# A Nanobody Against a DUF302 Domain-Containing Protein

A tyrosine in a loop, just past the end of a strand, marked the site that a nanobody engaged on a DUF302 domain-containing protein. The strand offered backbone hydrogen bonds, and a nearby helix offered both nonpolar and acidic side chains.

Target: MKVSLSTTREKTTLAPTQLLIFGNPKVGTPLMKCGRTVAIDLPQKLLVWQNSEGTTSVAYNDPVYLGKRHQLSQACNALLKKVAGVLEAIALDAIR

Starting nanobody: EVQLQASGGGFVQPGGSLRLSCAASGASIGQGPTGWFRQAPGKEREFVSAINTRYEVSHYYADSVKGRFTISRDNSKNTVYLQMNSLRAEDTATYYCAWLDRPGKGVFKVYWGQGTQVTVSS

Backbone model:
């Protein structure tokens, strides 16, 4: 009995890509008190990669978008905006 | 096309001051955060300072520059500034500004200015 083995080469490559995952209970717990379902989008994550032309791109979930997605109360908007500012600073630090 | 122009570098004695400018064209600098970075010869580029701009204005500084450097923004001139006081020899570097374009899609493109040289020497 012959067993035929075939090798499938990967035909695509992924350019260097980093995913930073970071959590802070001082931020995460208050967000979940605003709306528990936001927990599915926590901890916060930052994706960094280089484009084919050598430039850098960054992606992360905007806390204001998360507030809309999870229908968080307007009482939490100040927290969401503060978290957004911190994420912008982390993004800038990550592209150094 | 978005372009950033970093300027204001020069030679200064220890204890002196300089103000760097990062002027943007092709975009409103207030639509995304701006950061300052520096790279000395033989070292990796390091974070210096950042200003966010869209929600709550917040200022961020590396520990090595806290209390000496101040970041600010003038939207009427489409420019971010870095005021550098009490300069030290270790602040000698090429300084770069970067800006994150926020197109509203959850993906941000990074734009870099050309460097401006800061030399702190006796």
């Amino acid at each position: 009995m012959k067993v035929s083995l075939s090798t499938t080469r990967e035909k695509t490559t992924l350019a260097p890509t980093q995913l930073l995952i970071f959590g802070n209970p001082k931020v995460g717990t208050p967000l979940m008190k605003c709306g528990r379902t936001v927990a599915i989008d926590l901890p916060q994550k930052l994706l960094v990669w280089q484009n084919s032309e050598g430039t850098t791109s960054v992606a992360y979930n905007d806390p204001v978008y998360l507030g809309k997605r999870h229908q968080l109360s307007q009482a939490c908007n100040a927290l969401l905006k503060k978290v957004a500012g911190v994420l912008e600073a982390i993004a800038l630090d990550a592209i150094r | 096309e978005v372009q950033l122009q970093a300027s204001g570098g020069g030679f200064v004695q220890p204890g002196g001051s300089l103000r760097l400018s990062c002027a943007a064209s092709g975009a409103s600098i207030g639509q995304g955060p701006t950061g300052w970075f520096r790279q000395a010869p033989g070292k990796e580029r390091e974070f210096v300072s950042a200003i966010n701009t869209r929600y709550e204005v917040s200022h961020y500084y590396a520990d090595s520059v806290k209390g000496r450097f101040t970041i600010s923004r003038d939207n009427s001139k489409n420019t971010v500034y870095l005021q550098m006081n009490s300069l030290r020899a270790e602040d000698t570097a090429t300084y770069y500004c970067a800006w994150l374009d926020r197109p509203g899609k959850g993906v941000f493109k990074v734009y870099w200015g050309q460097g401006t040289q800061v030399t702190v020497s006796s």

All structures were predicted, and every outcome was computed from them rather than measured. Numbering runs sequentially along each chain, without an antibody scheme. Substitutions belong to the nanobody, and each mutant was made from and compared with the reference, the best design up to that point.

## G35->S/Y55->F/V110->L

In CDR1, G35 grazed target L92. Y55 in CDR2 lay against target V64, K81 and A84, while V110 in CDR3 paired its backbone with target T56 and touched I95. Predicted affinity declined steeply. No reliable pose emerged, so the responsible substitution could not be identified.

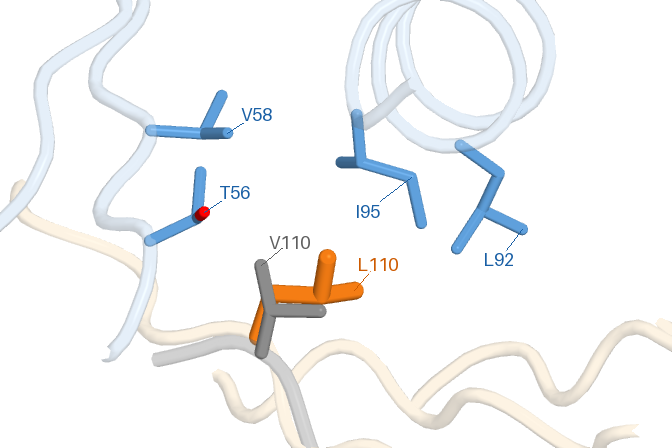
V110->L near target T56, V58, L92 and I95, with the old side chain gray, the new one orange and target residues blue. Each close-up shows one of several predicted models, with close polar atoms joined by dashes; a bond that most other predictions lack is treated as absent in the text.

## P33->N/T34->K/V107->E

P33 rested on target E88 and L92, T34 brushed L92, and V107 leaned on target W49. The predicted effect was severe impairment. The complex could not be modelled confidently, though placing polar groups at nonpolar contacts may have contributed.

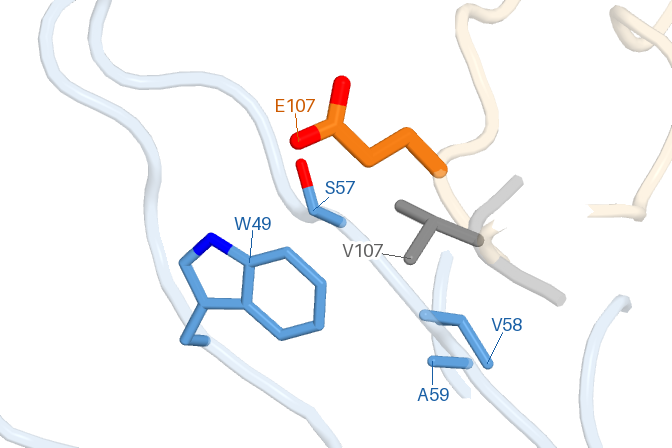
V107->E beside target W49, S57, V58 and A59.

## Y55->F/G106->F/F108->I

Y55 covered the target's V64 patch. G106 and F108 made backbone hydrogen bonds to target Y60 and V58 respectively, and the F108 ring also met that tyrosine. This mutant was predicted to bind better and became the reference.

F55 kept the same neighbors without a hydroxyl. F106 traded its backbone bond for packing on target A59 and Y60, while I108 kept its bond and added packing on V58. Extra nonpolar contact plausibly helped, but no substitution could be credited alone.

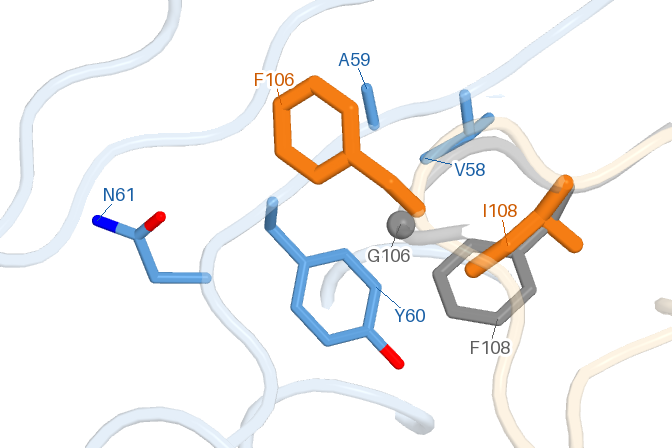
F108->I and G106->F along target V58, A59, Y60 and N61.

## T53->V/R54->G/I108->Y

T53 had no steady partner, R54 formed a salt bridge with target D62, and I108 lay on target V58 and Y60. The mutant underperformed the reference in the prediction. Y108 gained a hydrogen bond to target Y60, but V53 and G54 only skimmed target E88. Losing the salt bridge may have outweighed the gain.

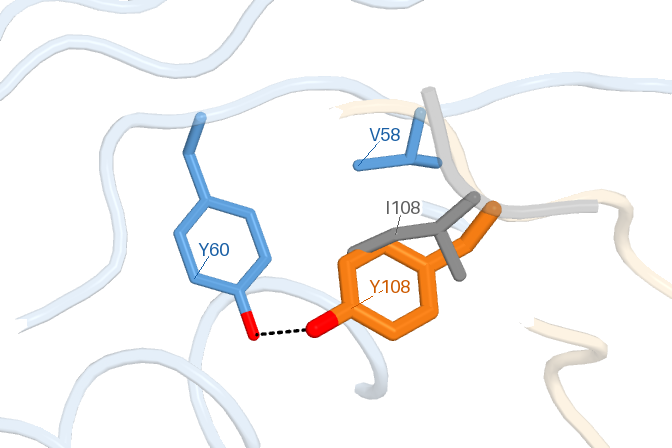
I108->Y beside target V58 and Y60.

## G35->E/V107->S/I108->Q

G35 sat at the edge of target L92, while V107 and I108 supplied nonpolar contacts to target W49, V58 and Y60. Once these substitutions were introduced, the predicted interaction weakened sharply. No dependable pose was found, perhaps because all three replacements were polar.

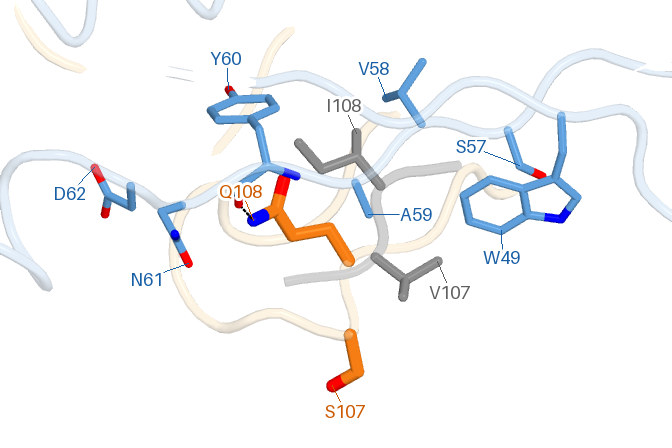
I108->Q and V107->S near target W49 and the stretch from S57 to D62.

## F55->R

F55 nestled against target V64, K81 and A84. Compared with the reference, arginine here was predicted to reduce affinity. R55 found no lasting partner, and framework F37 lost its contact with target L92. A positive side chain probably suited this largely nonpolar, lysine-bordered patch less well than a ring.

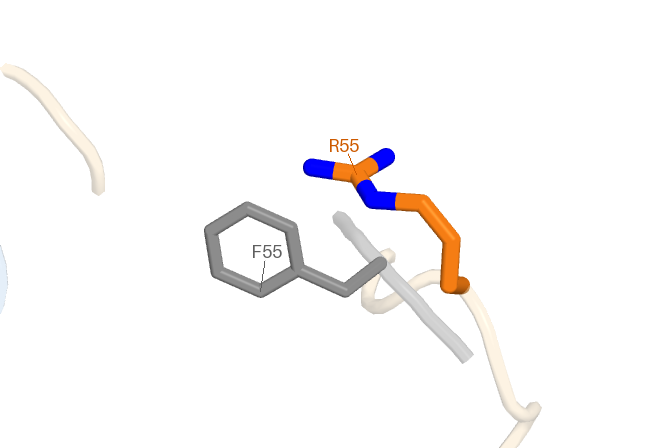
F55->R, with the old binder laid onto the new pose and no target residue close enough to draw.

## N52->M/L100->F/K109->R

N52 hydrogen-bonded to target E88, L100 touched target L92, and K109 grazed target T56 and S57. Predicted affinity was about the same, and the reference stood. M52 packed against target E88, A89 and L92, F100 spanned A91, L92 and I95, and R109 formed a salt bridge with target E53. These gains may only have offset the lost hydrogen bond.

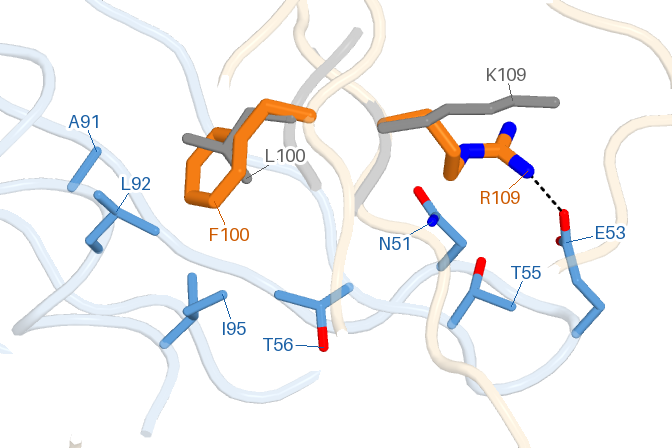
K109->R and L100->F among target N51, E53, T55, T56, A91, L92 and I95.

## P33->Q/A98->V/L100->I

P33 and L100 shared target L92, with P33 also reaching E88, and A98 brushed target I95. The prediction indicated impairment. I100 added contact with I95 and V98 remained marginal, while Q33 lost E88. That loss, or the loss of proline's rigidity, may have been the cost.

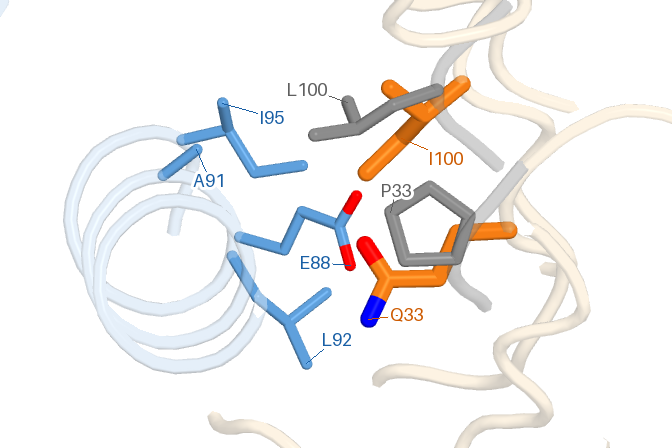
L100->I and P33->Q against target E88, A91, L92 and I95.

## N52->H/I108->F/V110->F

N52 bonded to target E88, while I108 and V110 paired with the target strand at V58 and T56. This mutant was expected to bind worse. All three hydrogen bonds survived, and F110 reached target V58, A91, L92 and I95. However, L100 lost target L92, and F106 exchanged its packing for a backbone bond, suggesting that added bulk displaced neighboring contacts.

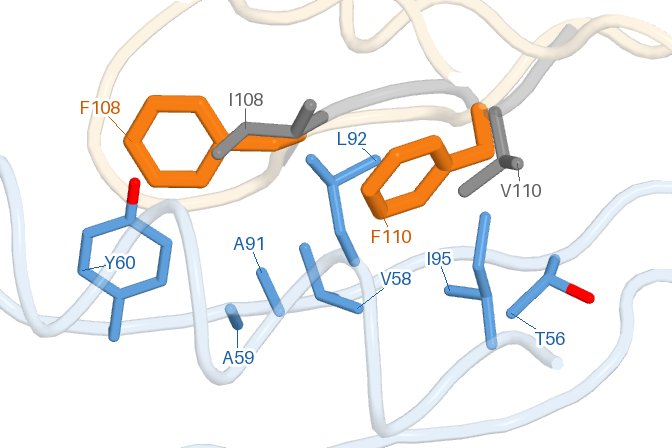
V110->F and I108->F near target T56, V58, Y60, L92 and I95.

## V110->A

V110 held target T56 through its backbone and packed against T56 and I95. The alanine mutant outperformed the reference in the prediction and replaced it.

A110 kept those contacts. L100 gained target A91 and N52 packed on target E88, although F106 lost target Y60. A smaller side chain probably let the surfaces settle together, consistent with the poorer mutants carrying leucine or phenylalanine here.

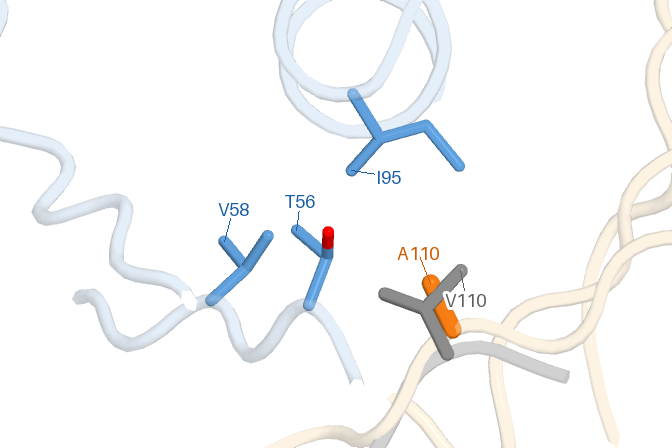
V110->A beside target T56, V58 and I95.

## T34->Y/G35->K/R54->E

T34 and G35 lay at the fringe of target L92, and R54 paired with target D62. With these substitutions, the modelled interaction weakened greatly. The pose shifted: K35 formed a salt bridge with target E88, Y34 had no steady contact, and P33 lost L92. E54 sat near D62, where like charges probably repelled.

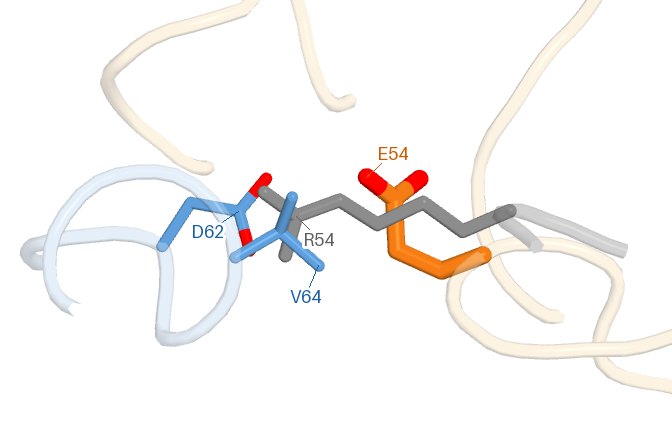
R54->E near target D62 and V64, with the old binder laid onto the new pose.

## P33->G/G104->Y/I108->T

P33 lay on target E88 and L92, G104 skimmed target D62, and I108 packed on target Y60. The mutant was predicted to reduce affinity greatly. G33 made a backbone bond to E88, and Y104 found no partner. T108 stayed paired with target V58 but no longer packed on the tyrosine. Lost packing at positions 33 and 108 was a plausible cause.

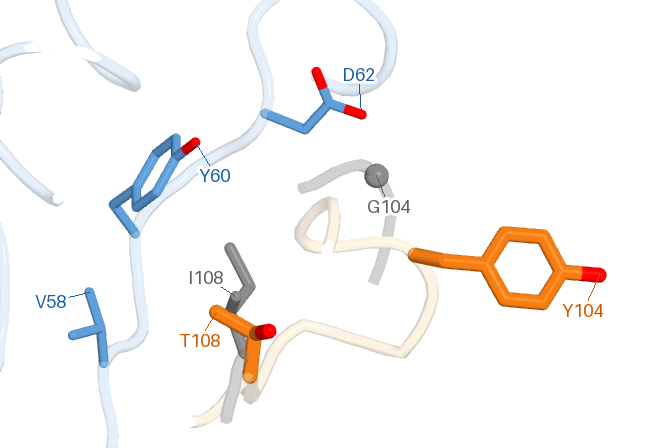
I108->T and G104->Y near target V58, Y60 and D62.

## R54->K/V107->L/K109->L

R54 bridged to target D62, V107 touched target W49, and K109 brushed the target strand. Predicted affinity fell far below the reference. L107 retained W49, but K54 and L109 had no steady contacts, and the nanobody's Y60 lost its bond to the target G85 backbone. Positive charge alone apparently could not replace arginine's reach, although that substitution was not isolated.

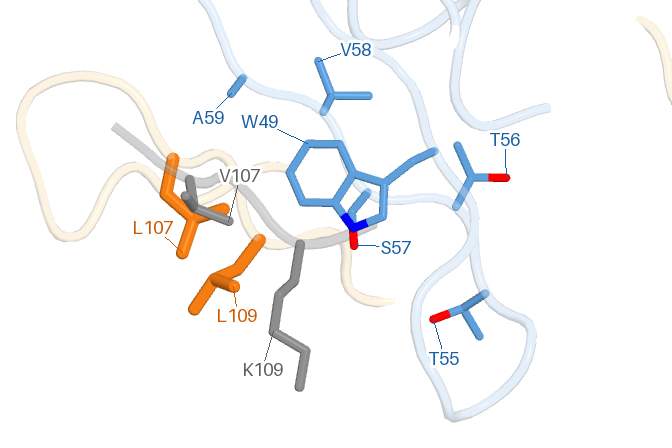
V107->L and K109->L beside target W49 and the strand from T55 to A59.

## P33->K/G35->L/K109->Q

P33 and G35 faced target L92, and K109 skirted target T55 through S57. The computed result was severe impairment. K33 formed a salt bridge with target E88, L35 packed on L92, and Q109 made only glancing contacts. The pose shifted, and N52 lost target G85 and its packing on E88. Larger CDR1 side chains may have pushed the helix away.

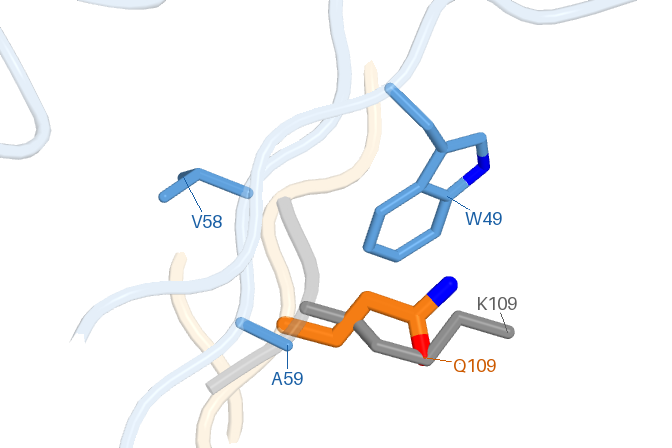
K109->Q near target W49, V58 and A59, with the old binder laid onto the new pose.

## F106->G

F106 rested on target A59. The glycine mutant was predicted to bind worse. G106 merely grazed target V58 and A59, and P103 lost target E88. Removing the ring apparently gave up packing with nothing in return.

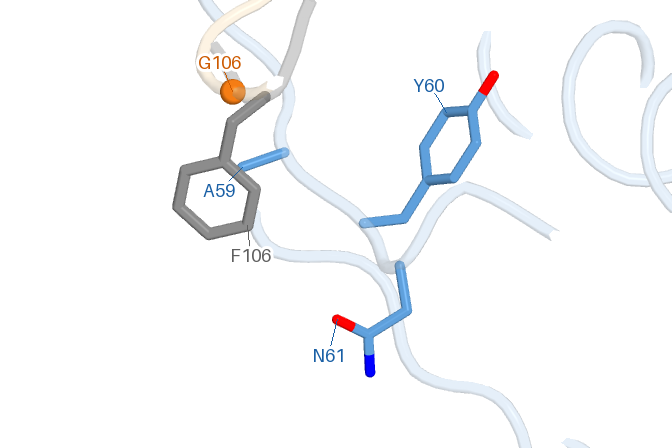
F106->G near target A59, Y60 and N61.

## P103->K/F106->G/I108->W

P103 touched target E88, F106 lay on target A59, and I108 met target V58 and Y60. The mutant outperformed the reference in the prediction and was carried forward.

W108 kept the backbone bond to V58, hydrogen-bonded to target Y60, and packed on both that tyrosine and E88. G106 regained its backbone bond to the tyrosine, while K103 had no steady partner. Since F106->G alone was unfavorable, the gain presumably depended on the large indole, the removal of proline, or both.

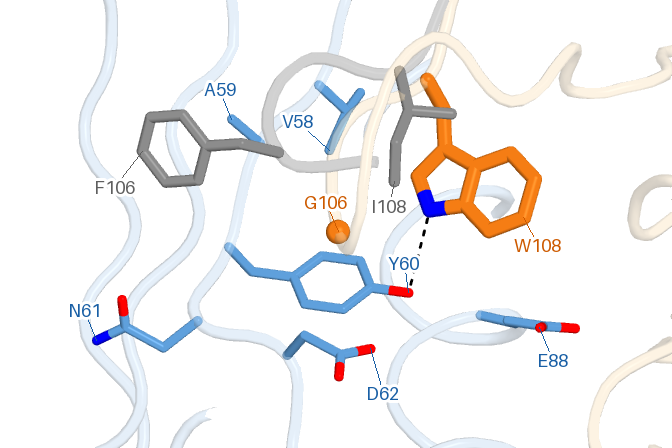
I108->W and F106->G among target V58, A59, Y60, N61, D62 and E88.

## The resulting design

This last mutant was the best overall, with a confidently modelled interface and far better predicted binding than the start. Its net changes were Y55->F/P103->K/F108->W/V110->A.

Final nanobody: EVQLQASGGGFVQPGGSLRLSCAASGASIGQGPTGWFRQAPGKEREFVSAINTRFEVSHYYADSVKGRFTISRDNSKNTVYLQMNSLRAEDTATYYCAWLDRKGKGVWKAYWGQGTQVTVSS

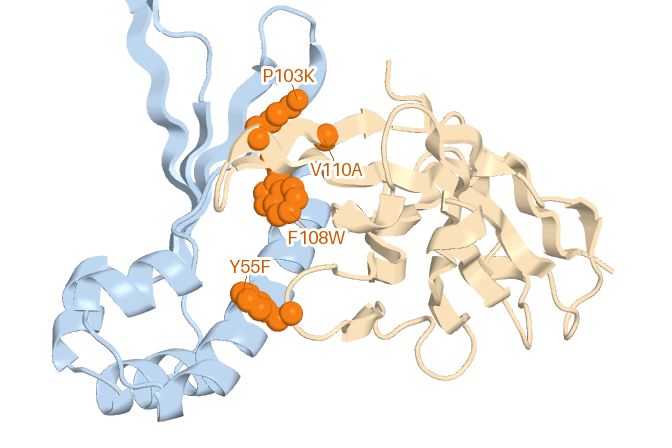
The final complex, with the target pale blue, the binder pale orange and side chains that differ from the start as orange spheres.

## What the target wants from a binder

The predictions favored a CDR3 that paired its backbone with target T56, V58 and Y60 through positions 110, 108 and 106. Position 110 did best with a small side chain. The best design placed tryptophan at 108 against target Y60 and E88, and glycine at 106 was favored only alongside W108 and K103.

On the helical side, the predictions favored nonpolar cover for target L92 and I95, shared among P33, F37, L100 and W112. They also favored an aromatic ring at 55 over target V64, K81 and A84, and arginine at 54 opposite target D62.

The changes to avoid were arginine at 55 and, judging only from combined substitutions, replacing P33, G35 or R54, adding bulk at 110, or putting polar side chains at 107 or smaller polar ones at 108. New salt bridges to target E88 did not rescue predicted binding when the pose shifted.